Q: How can a small helical protein cover a surface where oily and aromatic side chains lie among charged ones, without crowding the former or stranding the latter? The target is a Bacteroides WXG100 family type VII secretion target, possibly one domain of it, and the binder has 93 residues.

Target: MAWGDPTSLKFDVSEISKMRTQIQNTSKDLASFKTTLLQEVENLKNNWKTPAGKKFTEEVDTDWAKQVDKYITIIDAVDELLEVAEKSYREVEEEVNKVSF

Starting binder: SDIAEKLIKYYGEQKKKVDEEIKKLRAEIEKSGGDDEDLKVNLAILIIIAFAINFLYLLAKPLKAAKNGDEELFEKLFKEEKKLMKEFEKFLS

Computed backbone of the complex, before any changes:
Amino acid sequence: MAWGDPTSLKFDVSEISKMRTQIQNTSKDLASFKTTLLQEVENLKNNWKTPAGKKFTEEVDTDWAKQVDKYITIIDAVDELLEVAEKSYREVEEEVNKVSF
Amino acid sequence: SDIAEKLIKYYGEQKKKVDEEIKKLRAEIEKSGGDDEDLKVNLAILIIIAFAINFLYLLAKPLKAAKNGDEELFEKLFKEEKKLMKEFEKFLS
Repeated sequence: MAWGDPTSLKFDVSEISKMRTQIQNTSKDLASFKTTLLQEVENLKNNWKTPAGKKFTEEVDTDWAKQVDKYITIIDAVDELLEVAEKSYREVEEEVNKVSF
Repeated sequence: SDIAEKLIKYYGEQKKKVDEEIKKLRAEIEKSGGDDEDLKVNLAILIIIAFAINFLYLLAKPLKAAKNGDEELFEKLFKEEKKLMKEFEKFLS
């Protein structure tokens, strides 16, 4: 008889999995957006050569690309933490399910 | 044809959805009297997702301003994006 019931928590394995899906989709969106942004910057370099255009393209190449990478790194770290939590809850569920008459 | 407008529409819709989920979760936490730590963890994760979506949304807007040649709007949107980055770093600290 288990002292702790995994279902006594406010969320279960399926809720953790849903949050992981949202986080993984956000990470993919950030990576895809970074690729799209860099491609548009290459196009703009040829067509927008004013001081503002030069500033924009330089800031994208240096500051914004690095900040997108920081967001991806943080979001992936959160997903890794949720992966550990999800595995732990699944292992408890598997042990409970193995108990039979 | 205009990738910036497609991105603004998409991330605008995603921002709206996440903001609604946050609103619902804050209401659930309030009903529980603020003692539900699992709900607070979920809220923190949703807030992180919301920061990322807002960042993507604010990146798409200056791209559109740049493509339209609107220098003044571009500089304004750039400042808003840098402010959001500072808020995110503060939230994480």

A: It has to match both shape and charge. All the structures and outcomes here are computed predictions, unverified by measurement.

Q: The starting binder is the current lead. Does changing its leucine 7 to phenylalanine, leucine 46 to glycine and glutamate 81 to leucine strengthen or weaken the complex?

A: It is predicted to weaken it. In the current lead, Leu7 rests on target Phe33, Leu46 grazes target Gln22 and Glu81 lies against target Trp64. The mutant cannot be placed reliably, so no single substitution can be blamed.

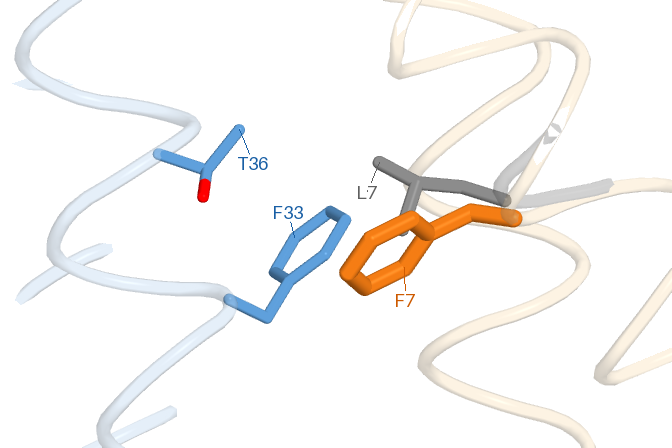
Leucine 7 to phenylalanine, overlaid on the earlier pose, with the old side chain gray, the new one orange, and target Phe33 and Thr36 blue. Throughout, dashed lines are the polar contacts of just the one model drawn; only those that persist from model to model count as bonds in the text.

Q: With aspartate 38 to glutamate and alanine 66 to histidine, is the binder stronger or weaker?

A: Weaker, by prediction. Binder Asp38 sits against target Lys10 and Phe11, and binder Ala66 against target Trp48. Both replacements are larger and might crowd their sites, but the mutant's position is too uncertain to tell.

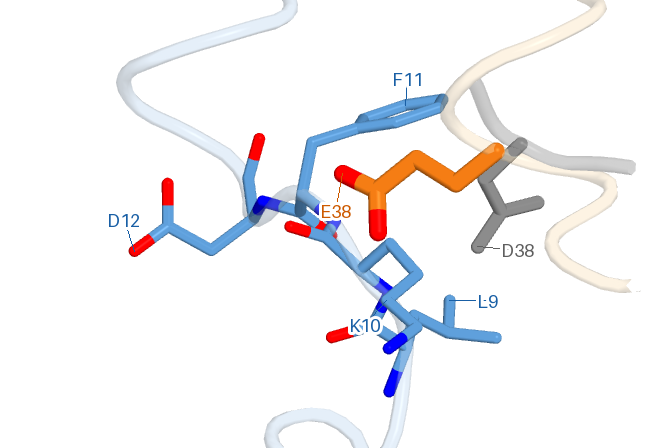
Aspartate 38 to glutamate, overlaid on the earlier pose near target Lys10 and Phe11.

Q: Would you expect tyrosine 11 to arginine with alanine 66 to glycine to loosen the binder's hold?

A: No, the predicted hold is about the same. Arg11 gives up tyrosine's contacts with target Asp29 and Phe33, and Gly66 only brushes target Trp48. Other contacts come and go, and gains such as binder Tyr10 meeting target Phe33 may compensate. Neither substitution is kept.

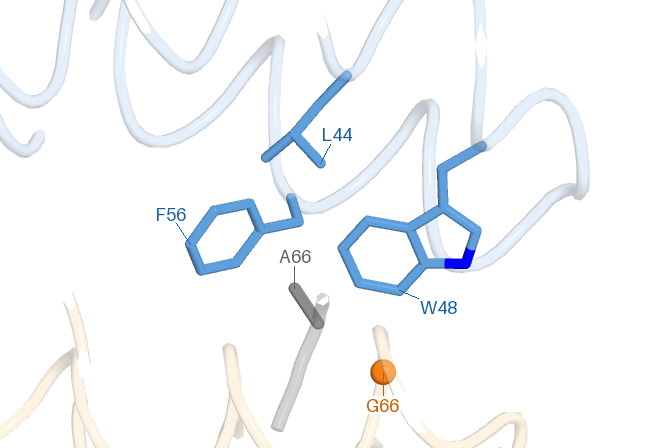
Alanine 66 to glycine beside target Leu44, Trp48 and Phe56.

Q: Does leucine 56 to phenylalanine make it bind better?

A: No, it is predicted to bind worse. Leu56, on the binder's second helix, nestles against target Leu30 and Phe33, whereas the mutant finds no dependable placement. Phenylalanine is also hydrophobic, so the size or shape of its rigid ring is the likely problem.

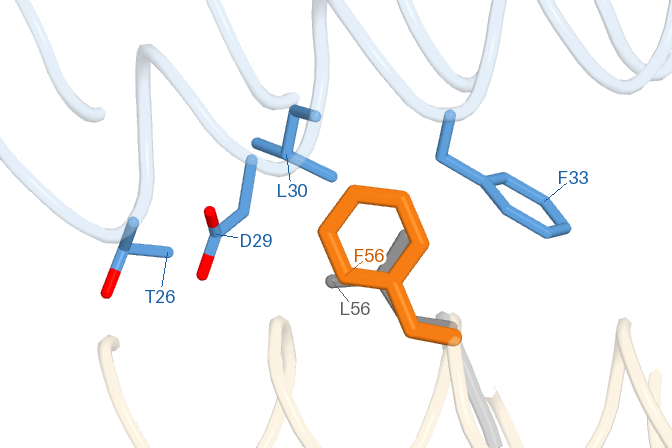
Leucine 56 to phenylalanine beside target Thr26, Asp29, Leu30 and Phe33.

Q: What do asparagine 42 to methionine and phenylalanine 78 to glutamate do to complex formation?

A: They are predicted to leave it roughly unaffected. Met42 touches target Phe11 and Met19, as asparagine does. Glu78 replaces packing against target Glu59 and Trp64 with a negative charge near that same glutamate. This looks unfavorable, and the contacts do not clearly explain the even result. The current lead stays.

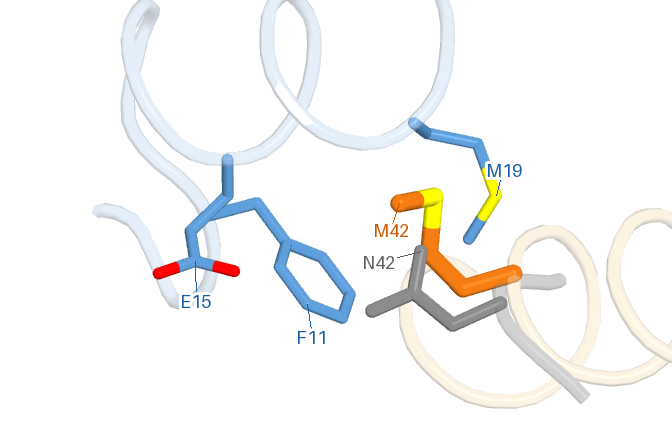
Asparagine 42 to methionine beside target Phe11, Glu15 and Met19.

Q: Does the mutant with phenylalanine 55 to tryptophan and glutamate 71 to histidine lose or gain affinity?

A: It loses predicted affinity and has no well-defined bound position. Binder Phe55 fits against target Gln67, Val68 and Tyr71, while binder Glu71 skims target Trp48, Thr50 and Ala52. Tryptophan may be too bulky, though its effect cannot be separated from histidine's.

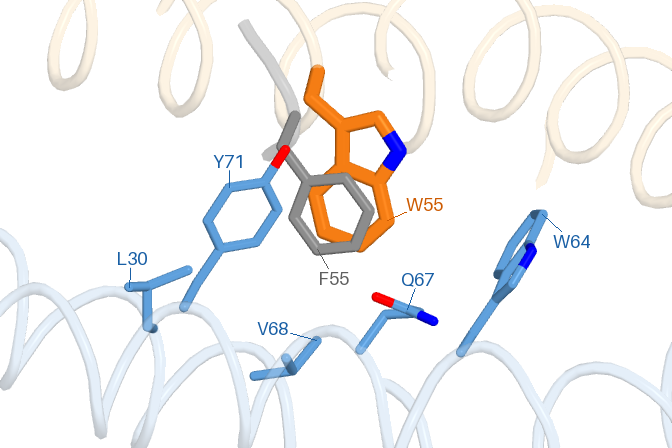
Phenylalanine 55 to tryptophan, overlaid on the earlier pose near target Gln67, Val68 and Tyr71.

Q: Does leucine 56 to phenylalanine with glutamate 89 to glutamine strengthen or weaken the complex?

A: It weakens the modelled complex, leaving its arrangement uncertain. Binder Glu89 hardly reaches target Lys70 in the current lead. The phenylalanine facing target Leu30 and Phe33 is unfavorable alone, and glutamine does not rescue it.

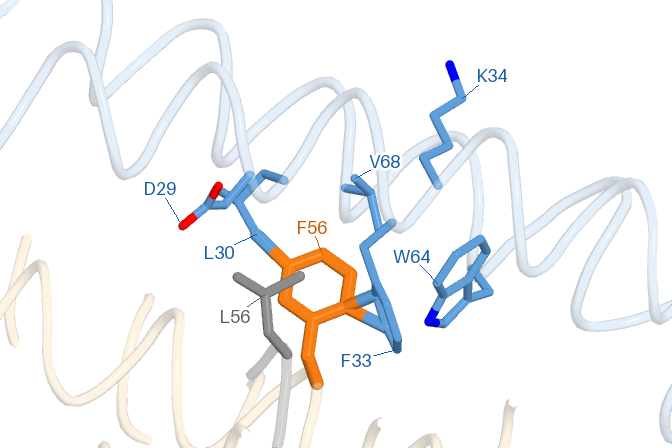
Leucine 56 to phenylalanine among target Leu30, Phe33, Trp64 and Val68.

Q: Which describes the mutant with leucine 56 to tyrosine, phenylalanine 74 to leucine and glutamate 81 to valine: a stronger binder or a weaker one?

A: A weaker one is predicted, with no trustworthy placement. Another ring at binder position 56 is a plausible cause. However, the smaller side chains could also cost binder Phe74's packing with target Trp48 and Phe56, and binder Glu81's with target Trp64.

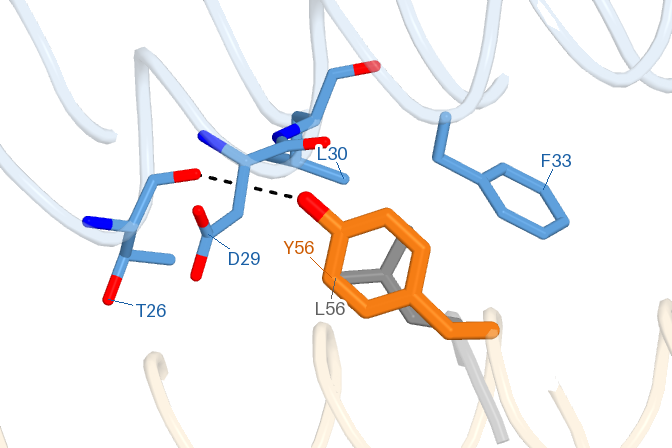
Leucine 56 to tyrosine beside target Thr26, Asp29, Leu30 and Phe33.

Q: Would asparagine 42 to lysine loosen the hold?

A: No, it is predicted to tighten it, and this mutant becomes the current lead. Lys42, on the second helix, keeps the contact with target Met19 but drops target Phe11. Elsewhere, binder Glu89 gains a salt bridge to target Lys70. Lysine's charge may suit the nearby target Glu15, but no bridge to it appears in this mutant, so the local contacts leave the gain unexplained.

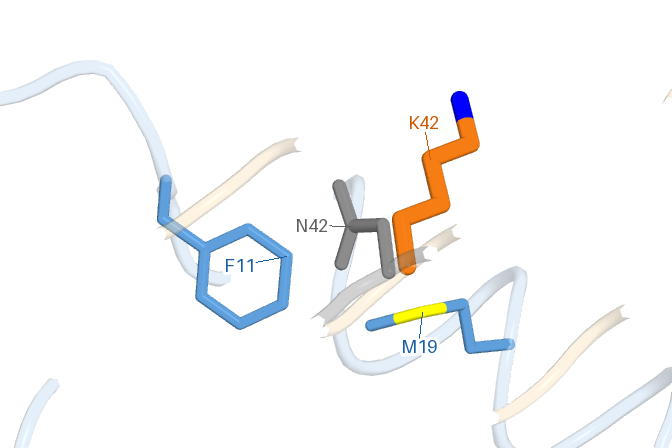
Asparagine 42 to lysine beside target Phe11 and Met19.

Q: Do glycine 69 to phenylalanine and phenylalanine 88 to tyrosine improve binding over this current lead?

A: No, predicted binding is far worse, with no settled arrangement. Gly69 lies in a binder loop just touching target Trp48, and binder Phe88 lies on target Tyr71 and Ile74. The loop may need glycine's flexibility, or the added hydroxyl may be costly to bury.

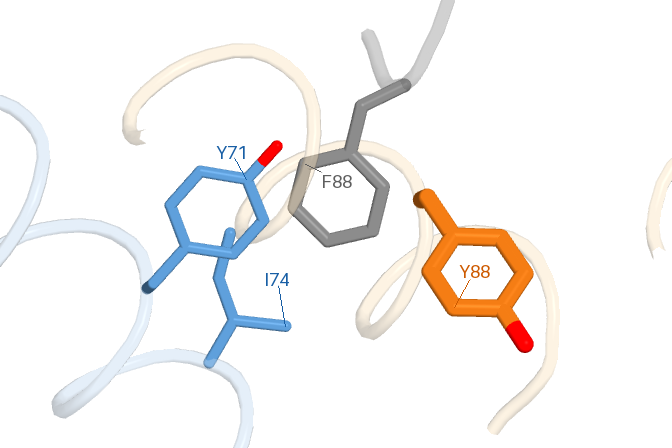
Phenylalanine 88 to tyrosine, overlaid on the earlier pose near target Tyr71 and Ile74.

Q: Predict how phenylalanine 51 to isoleucine and glutamate 71 to methionine affect complex formation.

A: It is predicted to be strongly disfavored. Binder Phe51 only grazes target Tyr71, and binder Glu71 rests on target Ala52. These modest contacts do not explain so large a loss, and the mutant offers no reliable structure to inspect.

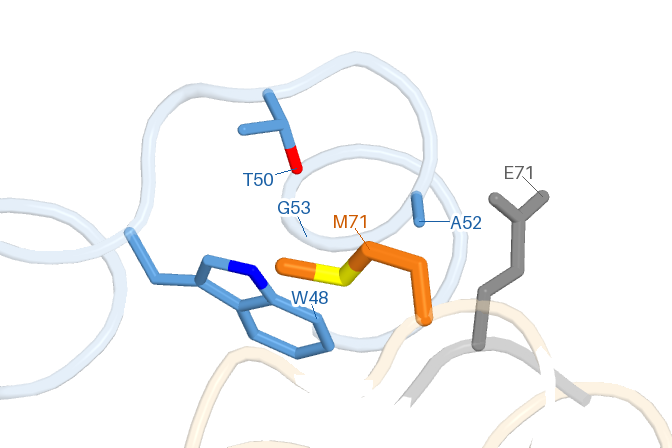
Glutamate 71 to methionine, overlaid on the earlier pose near target Trp48, Thr50 and Ala52.

Q: Is affinity lost or gained with phenylalanine 51 to arginine and alanine 66 to isoleucine?

A: A loss is expected. Arg51 still only skims target Tyr71, while Ile66 adds target Leu44 to alanine's partners, Trp48 and Phe56. Yet binder Asp36 loses its salt bridge to target Lys10, and binder Pro62 leaves target Trp64. Extra packing in one place need not improve the whole interface.

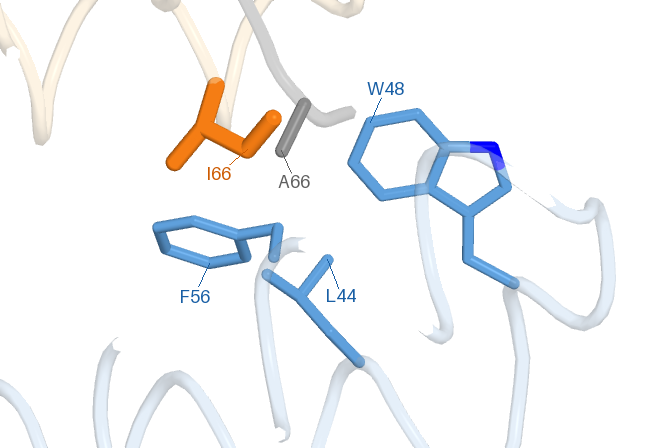
Alanine 66 to isoleucine beside target Leu44, Trp48 and Phe56.

Q: Does leucine 46 to asparagine strengthen or weaken the complex?

A: Neither appreciably, in the prediction. Binder Leu46 scarcely meets target Gln22 and asparagine makes no consistent contact, suggesting a peripheral position. The bridge from binder Asp36 to target Lys10 disappears here too, at little apparent cost. The substitution is not kept.

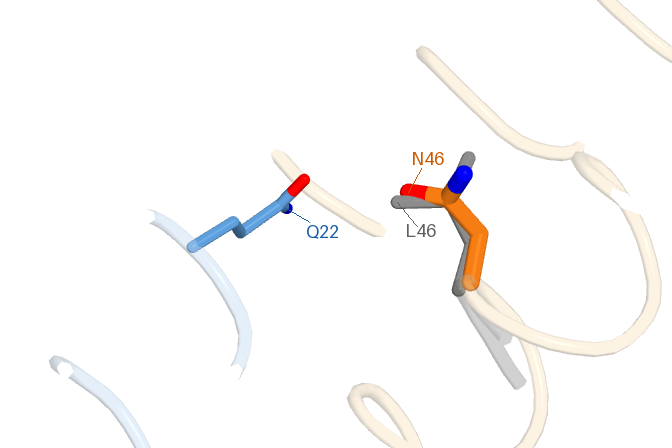
Leucine 46 to asparagine beside target Gln22.

Q: Is the leucine 56 to histidine mutant a stronger or weaker binder than the current lead?

A: It is predicted to be much weaker. Leucine's fit against target Leu30 and Phe33 gives way to an uncertain placement. Histidine is both a rigid ring and polar, so it probably mismatches this oily patch in shape and chemistry.

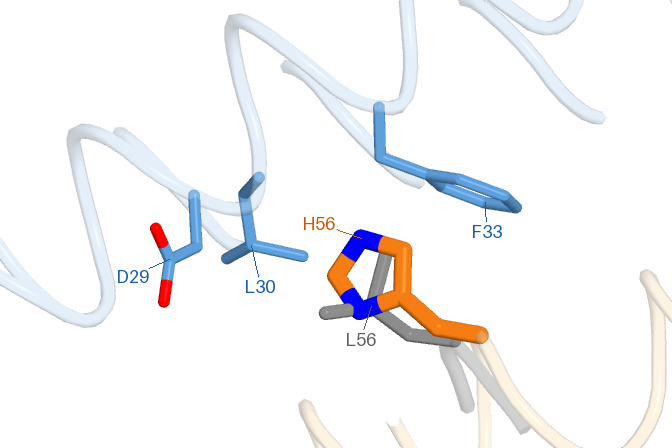
Leucine 56 to histidine beside target Asp29, Leu30 and Phe33.

Q: Would you expect phenylalanine 55 to arginine, glutamate 71 to asparagine and lysine 82 to glycine to loosen the hold?

A: Yes, the predicted hold loosens greatly, and no clear bound position remains. Arginine puts a charge where phenylalanine meets target Val68 and Tyr71. Asparagine shortens the side chain touching target Ala52, and glycine removes a salt bridge to target Glu59 and may destabilize the binder's third helix. Any of these could contribute.

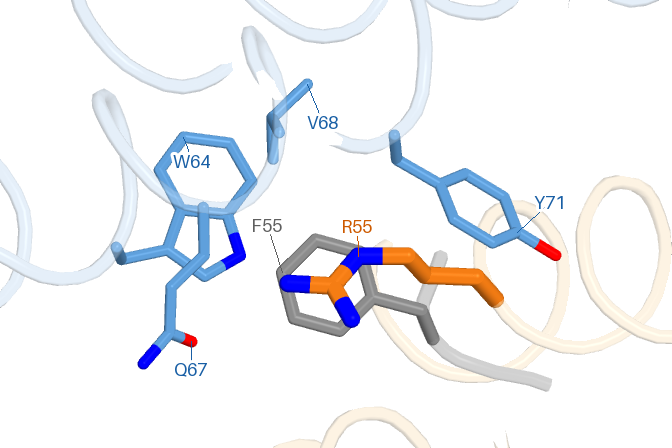
Phenylalanine 55 to arginine beside target Trp64, Gln67, Val68 and Tyr71.

Q: Do tyrosine 11 to phenylalanine, leucine 56 to methionine and phenylalanine 74 to tyrosine make it bind better?

A: Yes, predicted binding rises sharply, and all three join Lys42 in the current lead. Met56 retains target Leu30 and Phe33 and also reaches Asp29, perhaps because a flexible hydrophobic chain adapts where rings cannot. Binder Phe11 still touches target Asp29, and binder Tyr74 still meets target Trp48 and Phe56. Elsewhere, binder Tyr10 gains a hydrogen bond to target Asp29, and binder Phe51 settles onto target Tyr71. No one substitution can take the credit.

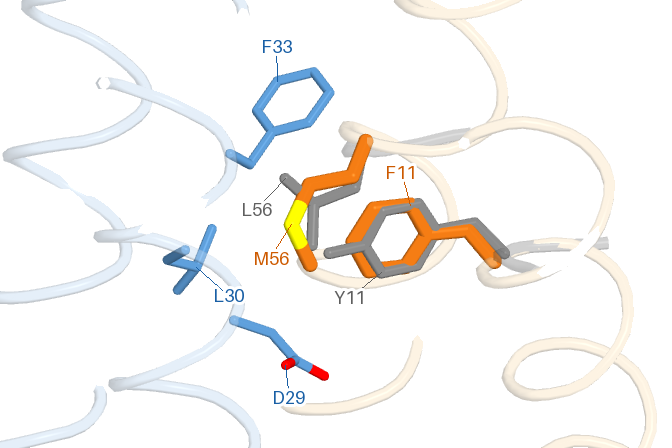
Leucine 56 to methionine and tyrosine 11 to phenylalanine beside target Asp29, Leu30 and Phe33.

Q: What do glutamate 21 to glutamine and leucine 59 to valine do to complex formation?

A: They are predicted to favor it, and both are kept. Gln21, on the first helix, preserves the hydrogen bond to target Gln22 without the charge. Val59, on the second, keeps target Phe33, Leu37 and Trp64 and adds Phe56. Binder Glu71 trades a hydrogen bond with target Thr50 for one with the backbone of target Ala52. The smaller valine may let the helices sit closer, though its effect is not isolated.

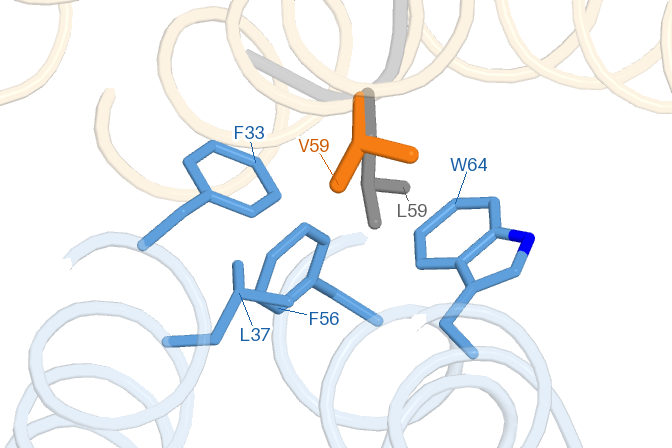
Leucine 59 to valine beside target Phe33, Leu37, Phe56 and Trp64.

Q: Which design is best overall?

A: The binder carrying Phe11, Gln21, Lys42, Met56, Val59 and Tyr74. It is predicted to bind far better than the start, with a confidently modelled interface.

Final binder: SDIAEKLIKYFGEQKKKVDEQIKKLRAEIEKSGGDDEDLKVKLAILIIIAFAINFMYLVAKPLKAAKNGDEELYEKLFKEEKKLMKEFEKFLS

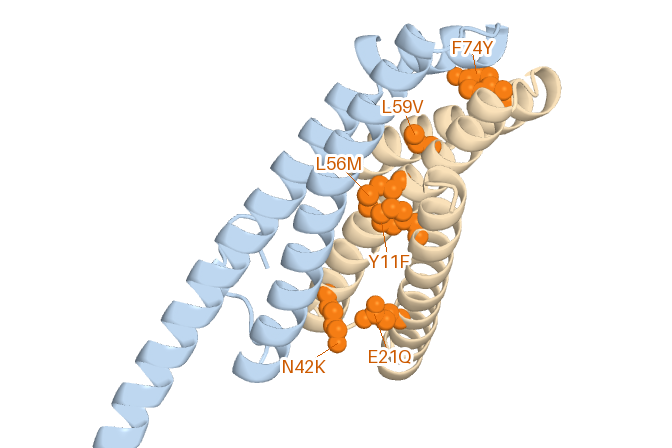
The whole final complex, with the target pale blue, the binder pale orange and the substituted side chains as orange spheres.

Q: What does this target want from a binder?

A: The predictions favor a hydrophobic second helix with carefully sized side chains. Binder Ile45 and Ile49 cover target Met19 and Ile23, binder Phe55 meets target Val68 and Tyr71, and a compact binder Val59 sits among target Phe33, Phe56 and Trp64. The clearest preference is at binder position 56, for a nonaromatic hydrophobic chain such as leucine or methionine.

The binder's flanking helices add Leu7 and Phe11 against target Phe33, and the rings of Tyr74, Phe78 and Phe88 against target Phe56, Trp64 and Tyr71, respectively. Around them, charges pair up. Binder Lys42, the only substitution favorable on its own, bridges to target Glu15 in the final model, while binder Lys67, Lys82 and Glu89 pair with target Glu40, Glu59 and Lys70.

The predictions argue for avoiding rings at binder position 56. They also suggest caution over replacing binder Phe55 or Glu71, or enlarging binder Ala66, although that evidence comes only from combined substitutions.